Interviewer: The target is a type II toxin-antitoxin system RelE/ParE family toxin from Cyanophyceae.

Target sequence: MKYVFHPEALTEYAEAVQYYTGQRVEIAQAFINAIEDTVYRIRESPTRYAVIDDDVRRCMARKFPYGILYTIEQDYILILAVMHCSREPGYWKSRK

Starting binder sequence: MKKTPIELIIKYAEENGISTRLFALFPAAHFARKRGRKLPLSPKTEKAFEELQKYLKKEIKKQQ

Designer: Every structure and binding effect we discuss is a computational prediction, not a measurement.

Interviewer: Say we put R21→W into the starting binder, our baseline. Predicted gain, loss, or no real change in binding?

Designer: A large predicted loss. R21, in the binder's second helix, rests against the target's E36, where a flexible, positive side chain suits an acidic neighbor. With tryptophan, no reliable complex emerges. The rigid, uncharged ring may be a poor match for this polar spot.

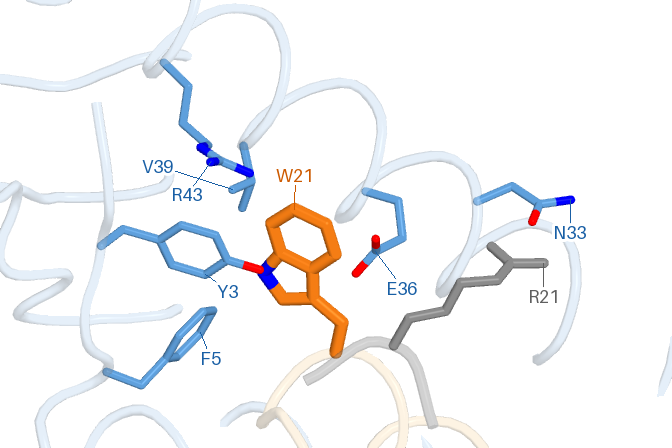
R21→W overlaid on the earlier pose near target N33 and E36, with the old side chain gray, the new one orange and target residues blue. The close-ups each come from a single predicted structure, whose polar contacts are dashed; some don't hold up in repeat predictions, and the text doesn't count them.

Interviewer: Claim: F31→D makes a better predicted binder than the baseline. Agree or disagree?

Designer: Disagree; it is predicted to bind far worse. F31, further along the second helix, lies against the target's Q18. With aspartate, the binder's placement becomes uncertain. A short, charged group probably cannot replace the ring's broad nonpolar surface.

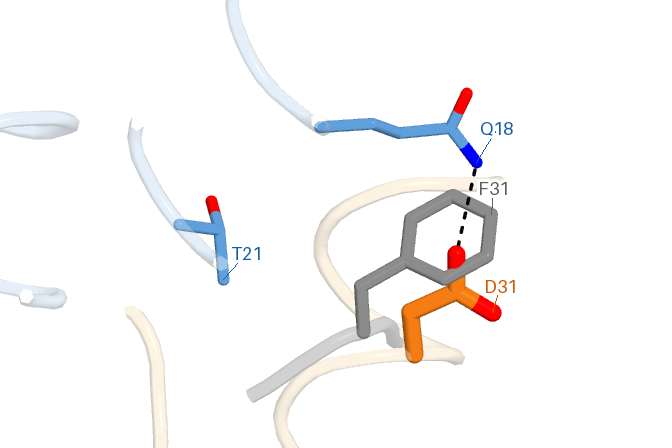
F31→D with target Q18 and T21.

Interviewer: Does R37→M give better predicted affinity than the baseline?

Designer: No, much poorer predicted affinity. R37, in the loop after the second helix, touches the target's V25 and forms a salt bridge with its E26. Methionine cannot make that charge pair, but the variant has no dependable pose, so I can't say whether that is the cause.

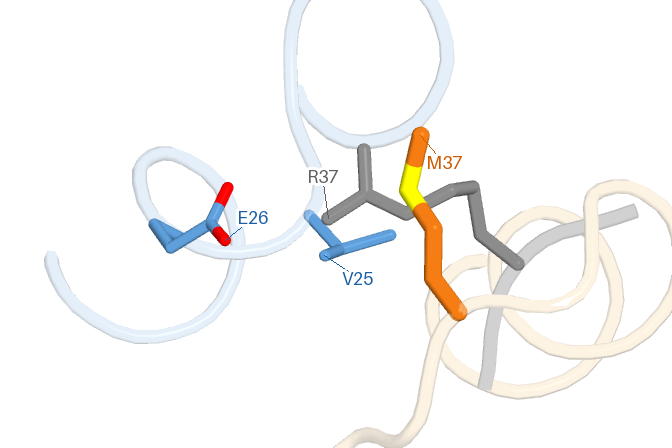
R37→M overlaid on the earlier pose, with target V25 and E26.

Interviewer: If T20→W were made, would predicted binding suffer?

Designer: Yes, it is expected to suffer badly. T20, early in the second helix, nestles against the target's F5 and Y13. Aromatic neighbors can welcome another ring, but only if there is room. The variant finds no convincing fit, which suggests tryptophan is too large here.

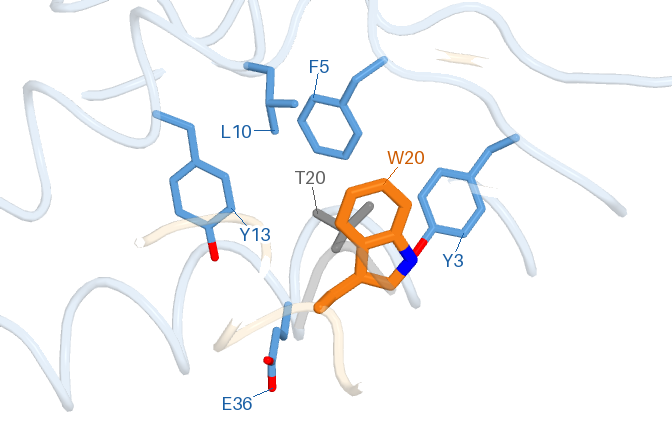
T20→W with target Y3, F5, L10, Y13 and E36.

Interviewer: How would A32→V change the modelled interaction?

Designer: It would weaken it greatly, by the prediction. A32, in the second helix, only grazes the target's T21 and V25, and with valine the binding arrangement is unresolved. Valine branches close to the backbone and suits helices less than alanine does, so crowding or helix strain could be responsible.

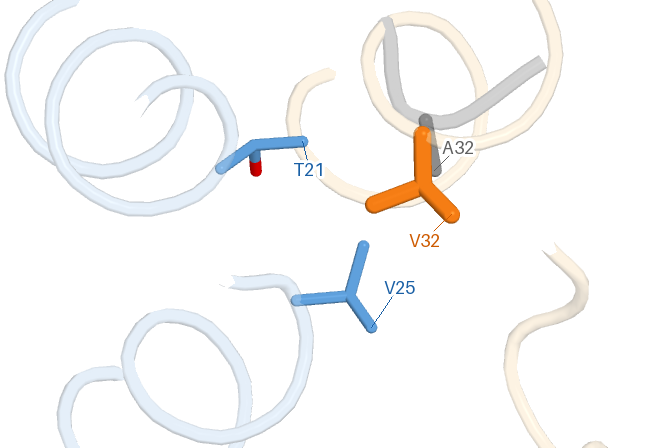
A32→V overlaid on the earlier pose, with target T21 and V25.

Interviewer: Say we introduce E14→I. Gain, loss, or no real change in predicted binding?

Designer: A predicted gain, and this design becomes the baseline. E14, in the binder's first helix, hardly reaches the target's L10, whereas isoleucine settles against it. Replacing a charge with a hydrophobic group beside leucine plausibly extends the nonpolar interface. Elsewhere, the binder's R37 loses touch with target V25.

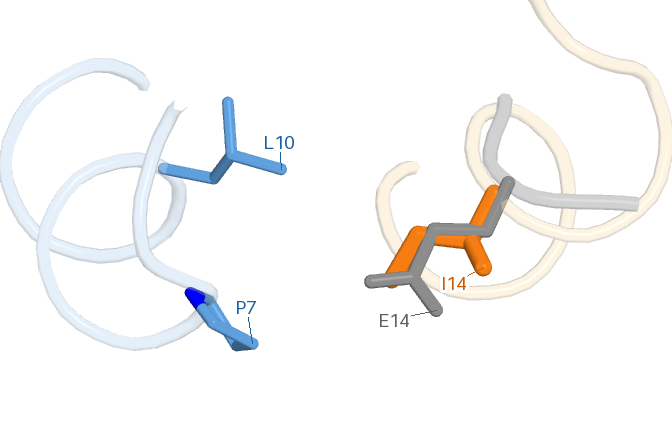
E14→I with target P7 and L10.

Interviewer: Claim: adding R37→E improves predicted binding. Agree or disagree?

Designer: Disagree; the prediction is about equal, so the baseline keeps arginine. The salt bridge to target E26 disappears, and the glutamate leans on target V25 instead. That bridge therefore looks dispensable, at least with I14 present. Both tolerated residues are charged, which may suit this loop, but methionine was tried on a different baseline and the contacts don't explain its result.

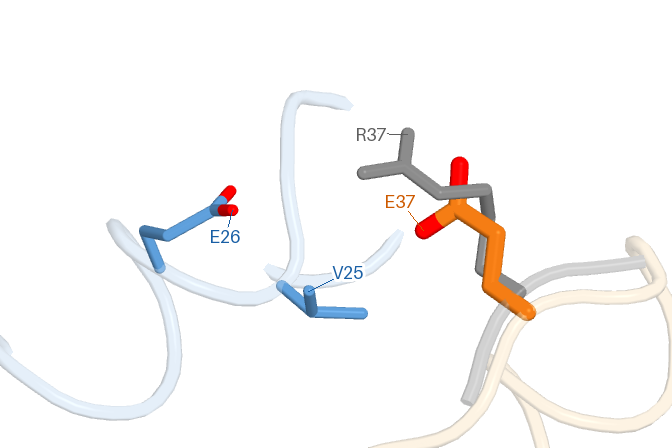
R37→E with target V25 and E26.

Interviewer: Does A28→G raise the predicted affinity?

Designer: No, predicted affinity falls sharply. A28, midway along the second helix, lightly brushes the target's V17, T21 and I32. Glycine leaves the binder without a trustworthy pose. It removes a methyl group facing a largely nonpolar patch and makes the backbone more flexible, and either might matter.

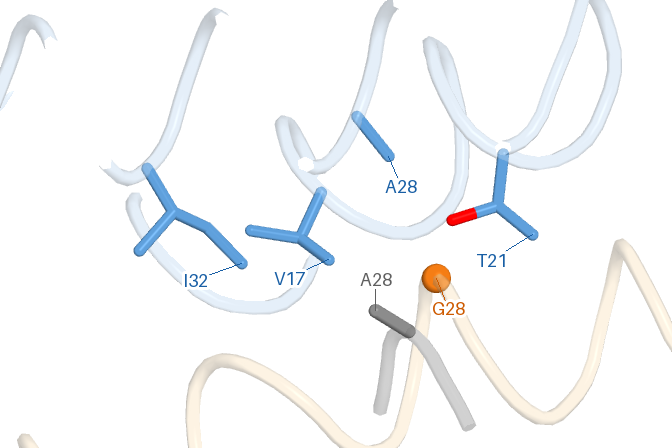
A28→G overlaid on the earlier pose, with target V17, T21, A28 and I32.

Interviewer: If A28→P were made instead, would predicted binding suffer?

Designer: Yes, a severe drop is predicted. Alanine's light contacts again give way to an uncertain complex. Proline lacks a backbone hydrogen-bond donor, and here it would directly follow the binder's P27. Since glycine and proline both disfavor helices, I infer that alanine helps hold this segment's shape.

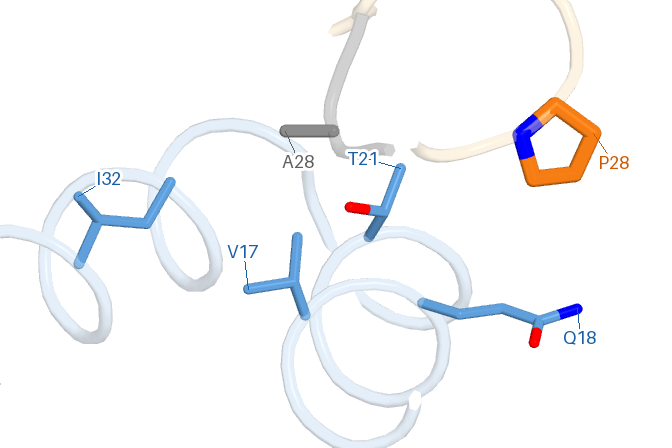
A28→P overlaid on the earlier pose, with target V17, Q18, T21 and I32.

Interviewer: How would A24→Y alter the modelled interaction?

Designer: It is predicted to weaken it drastically. A24, in the second helix, sits against the target's Y13 and I32, and the tyrosine variant cannot be placed with any assurance. Alanine probably lets the helix approach those side chains closely, while a large ring would hold it away.

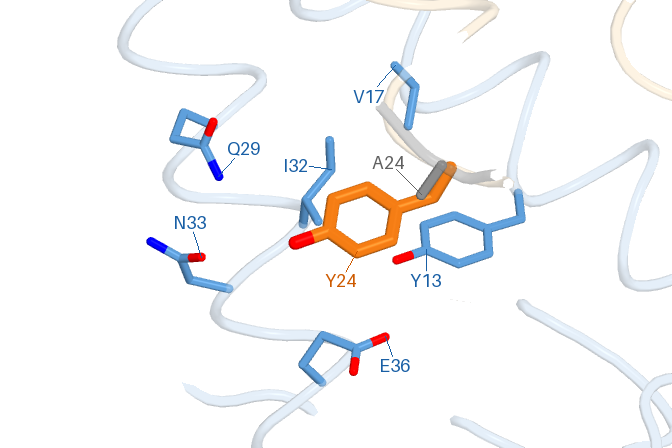
A24→Y overlaid on the earlier pose, with target Y13, V17, Q29, I32, N33 and E36.

Interviewer: Say we make F31→Y. Predicted gain, loss, or no real change?

Designer: A large predicted loss. In this baseline F31 lies against the target's Q18 and T21. Tyrosine keeps both contacts, and the binder's R37 even regains target V25, so the contacts don't explain the drop. As aspartate also fares badly, the position may dislike added polarity.

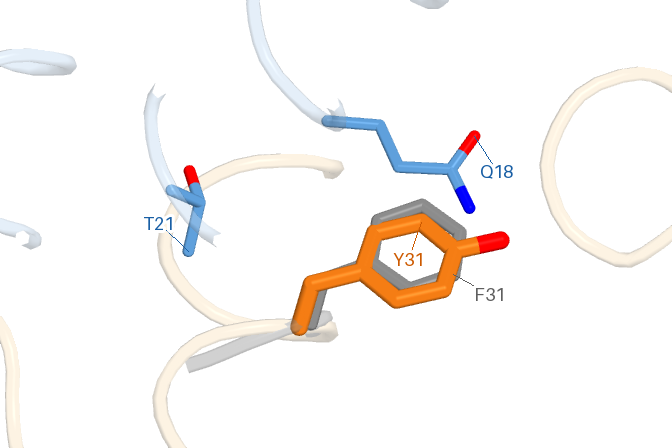
F31→Y with target Q18 and T21.

Interviewer: Claim: F23→V is a better predicted binder than the baseline. Agree or disagree?

Designer: Disagree; its computed binding is far worse. F23, in the second helix, presses against the target's L10. With valine, no well-defined complex appears. Valine is hydrophobic too, but likely too short to fill the space the ring occupies.

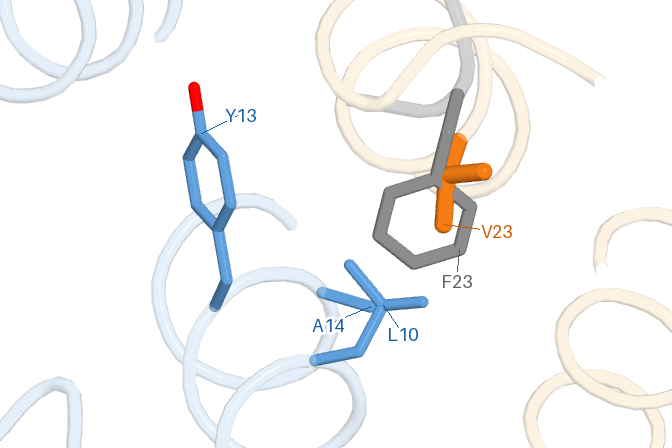
F23→V with target L10, Y13 and A14.

Interviewer: Does F23→Y give better predicted affinity?

Designer: No, far poorer predicted affinity. Tyrosine keeps the ring that meets target L10, yet the pose becomes unreliable. Its hydroxyl adds length and needs a hydrogen-bond partner, which this nonpolar spot may not offer.

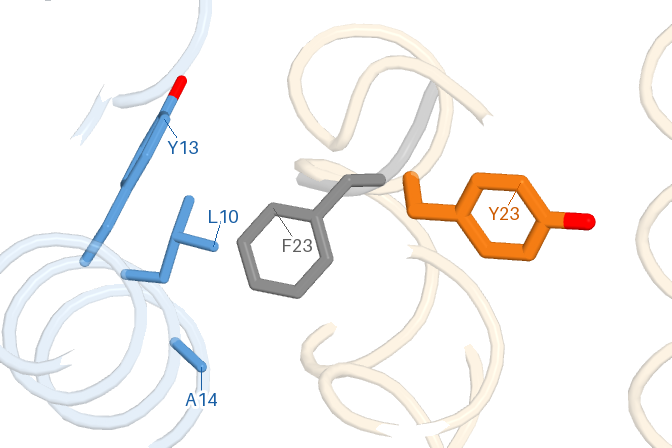
F23→Y overlaid on the earlier pose, with target L10, Y13 and A14.

Interviewer: If F23→A were made, would modelled binding suffer?

Designer: Yes, modelled binding would suffer heavily. Phenylalanine's contact with target L10 goes, and alanine makes no lasting contact in its place. In the first helix, the binder's I10 picks up target A14 while its I6 loses target E15. That suggests the ring both fills space and helps position the neighboring helix.

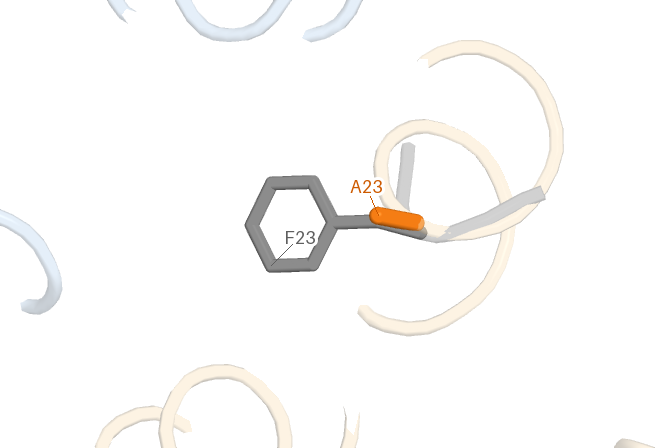
F23→A with the old binder overlaid on the new pose, where no target residue is near enough to be drawn.

Interviewer: How would T20→S change the predicted interaction?

Designer: It would strengthen the predicted interaction, and it joins I14 in the baseline. Threonine touched the target's F5 and Y13. Serine keeps F5, gives up Y13, meets Y3, and hydrogen-bonds to Y3 and E36, with a backbone bond to Y3 as well.

Elsewhere, the binder's R21 gains a hydrogen bond to target N33, F23 reaches target A14 and L39 reaches target Q29, while F31 loses target T21. Dropping a methyl group may let the helix seat better and bring the hydroxyl to its partners, which fits tryptophan's poor showing here.

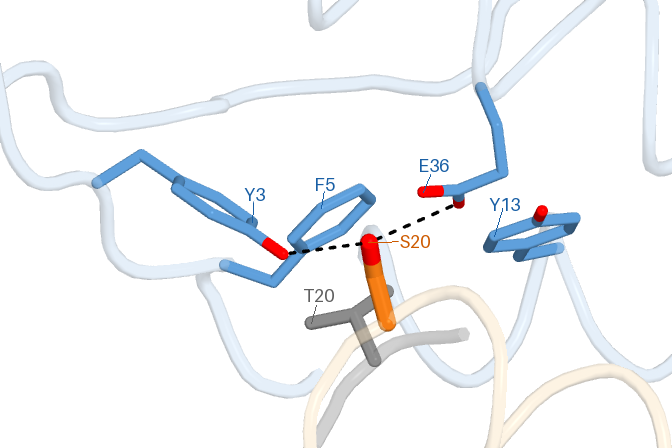
T20→S with target Y3, F5, Y13 and E36.

Interviewer: Say we add P27→V. Gain, loss, or no real change in predicted binding?

Designer: A predicted gain, so V27 is carried forward with I14 and S20. Both proline and valine rest on the target's A14 and V17, so no new partner accounts for it. Valine keeps a compact hydrophobic group there and restores a backbone hydrogen-bond donor, which may steady the second helix.

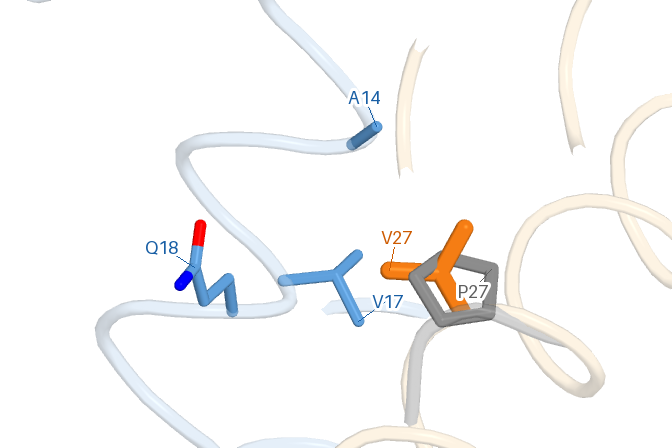
P27→V with target A14, V17 and Q18.

Interviewer: Claim: R35→I improves predicted binding over this baseline. Agree or disagree?

Designer: Disagree; it is predicted to be about equal, and arginine stays. R35, at the end of the second helix, touches the target's G22 and hydrogen-bonds to the backbone of T21 and G22. Isoleucine only skims those residues. Perhaps these bonds add little because water competes for them at the interface's edge.

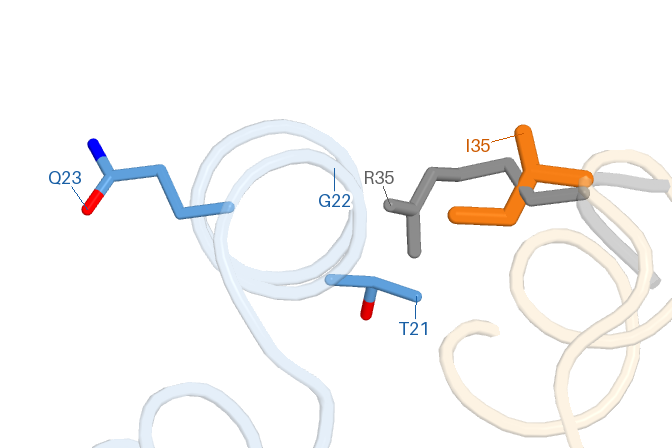
R35→I with target T21, G22 and Q23.

Interviewer: Does F23→W give better predicted affinity than the baseline?

Designer: No, poorer predicted affinity, so phenylalanine stays. F23 now contacts the target's L10, Y13 and A14, and tryptophan keeps them all. The binder's L25 gains target I32, but its I10 loses target T11, I14 loses target L10, and S20 no longer nestles against target Y3. The larger ring seems to fit at its neighbors' expense.

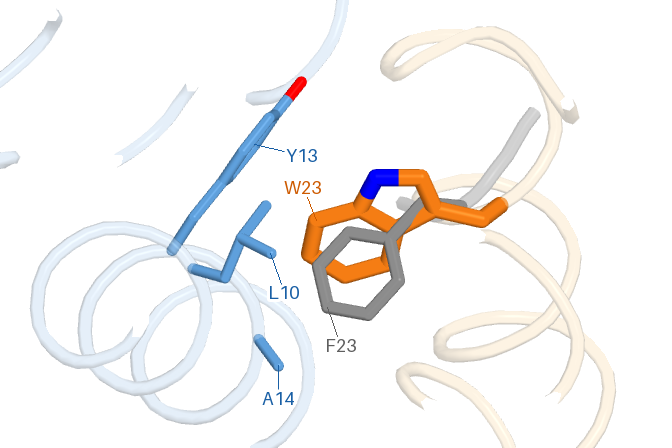
F23→W with target L10, Y13 and A14.

Interviewer: Which design comes out best overall?

Designer: The one combining E14→I, T20→S and P27→V. It is predicted to bind far better than the start, with a confidently modelled interface.

Final sequence: MKKTPIELIIKYAIENGISSRLFALFVAAHFARKRGRKLPLSPKTEKAFEELQKYLKKEIKKQQ

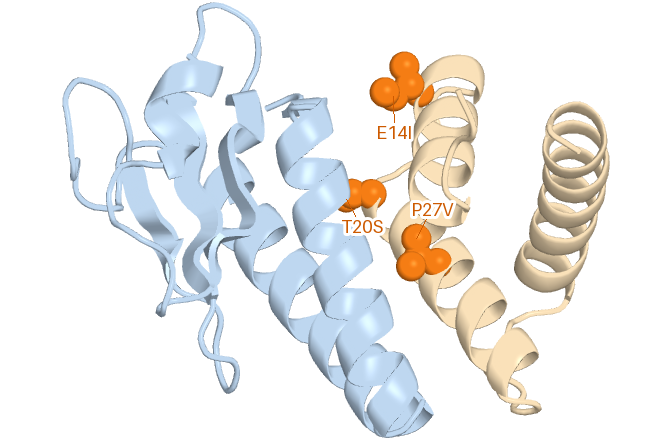
The final complex, with the target pale blue, the binder pale orange and the side chains that differ from the start as orange spheres.

Interviewer: What does this target want from a binder?

Designer: The predictions favor a close hydrophobic fit along the target helix carrying L10, Y13, A14 and V17. The binder's first helix supplies I6, I10 and I14, with isoleucine preferred to glutamate at 14. Its second supplies F23, V27 and F31. Phenylalanine beats every smaller, larger or more polar replacement tried at 23, and both polar ones at 31. Valine beats proline at 27.

They also favor small residues where that helix approaches the target: serine at 20, hydrogen-bonding to target Y3 and E36, and alanine at 24, 28 and 32. Arginine at 21 suits the target's polar N33 and E36. Positions 35 and 37 are more forgiving, accepting isoleucine and glutamate respectively, though methionine at 37 fares badly.

The changes to avoid, on these predictions, are bulky rings at 20, 21 and 24, glycine or proline at 28, valine at 32, and even an added hydroxyl on either interface phenylalanine.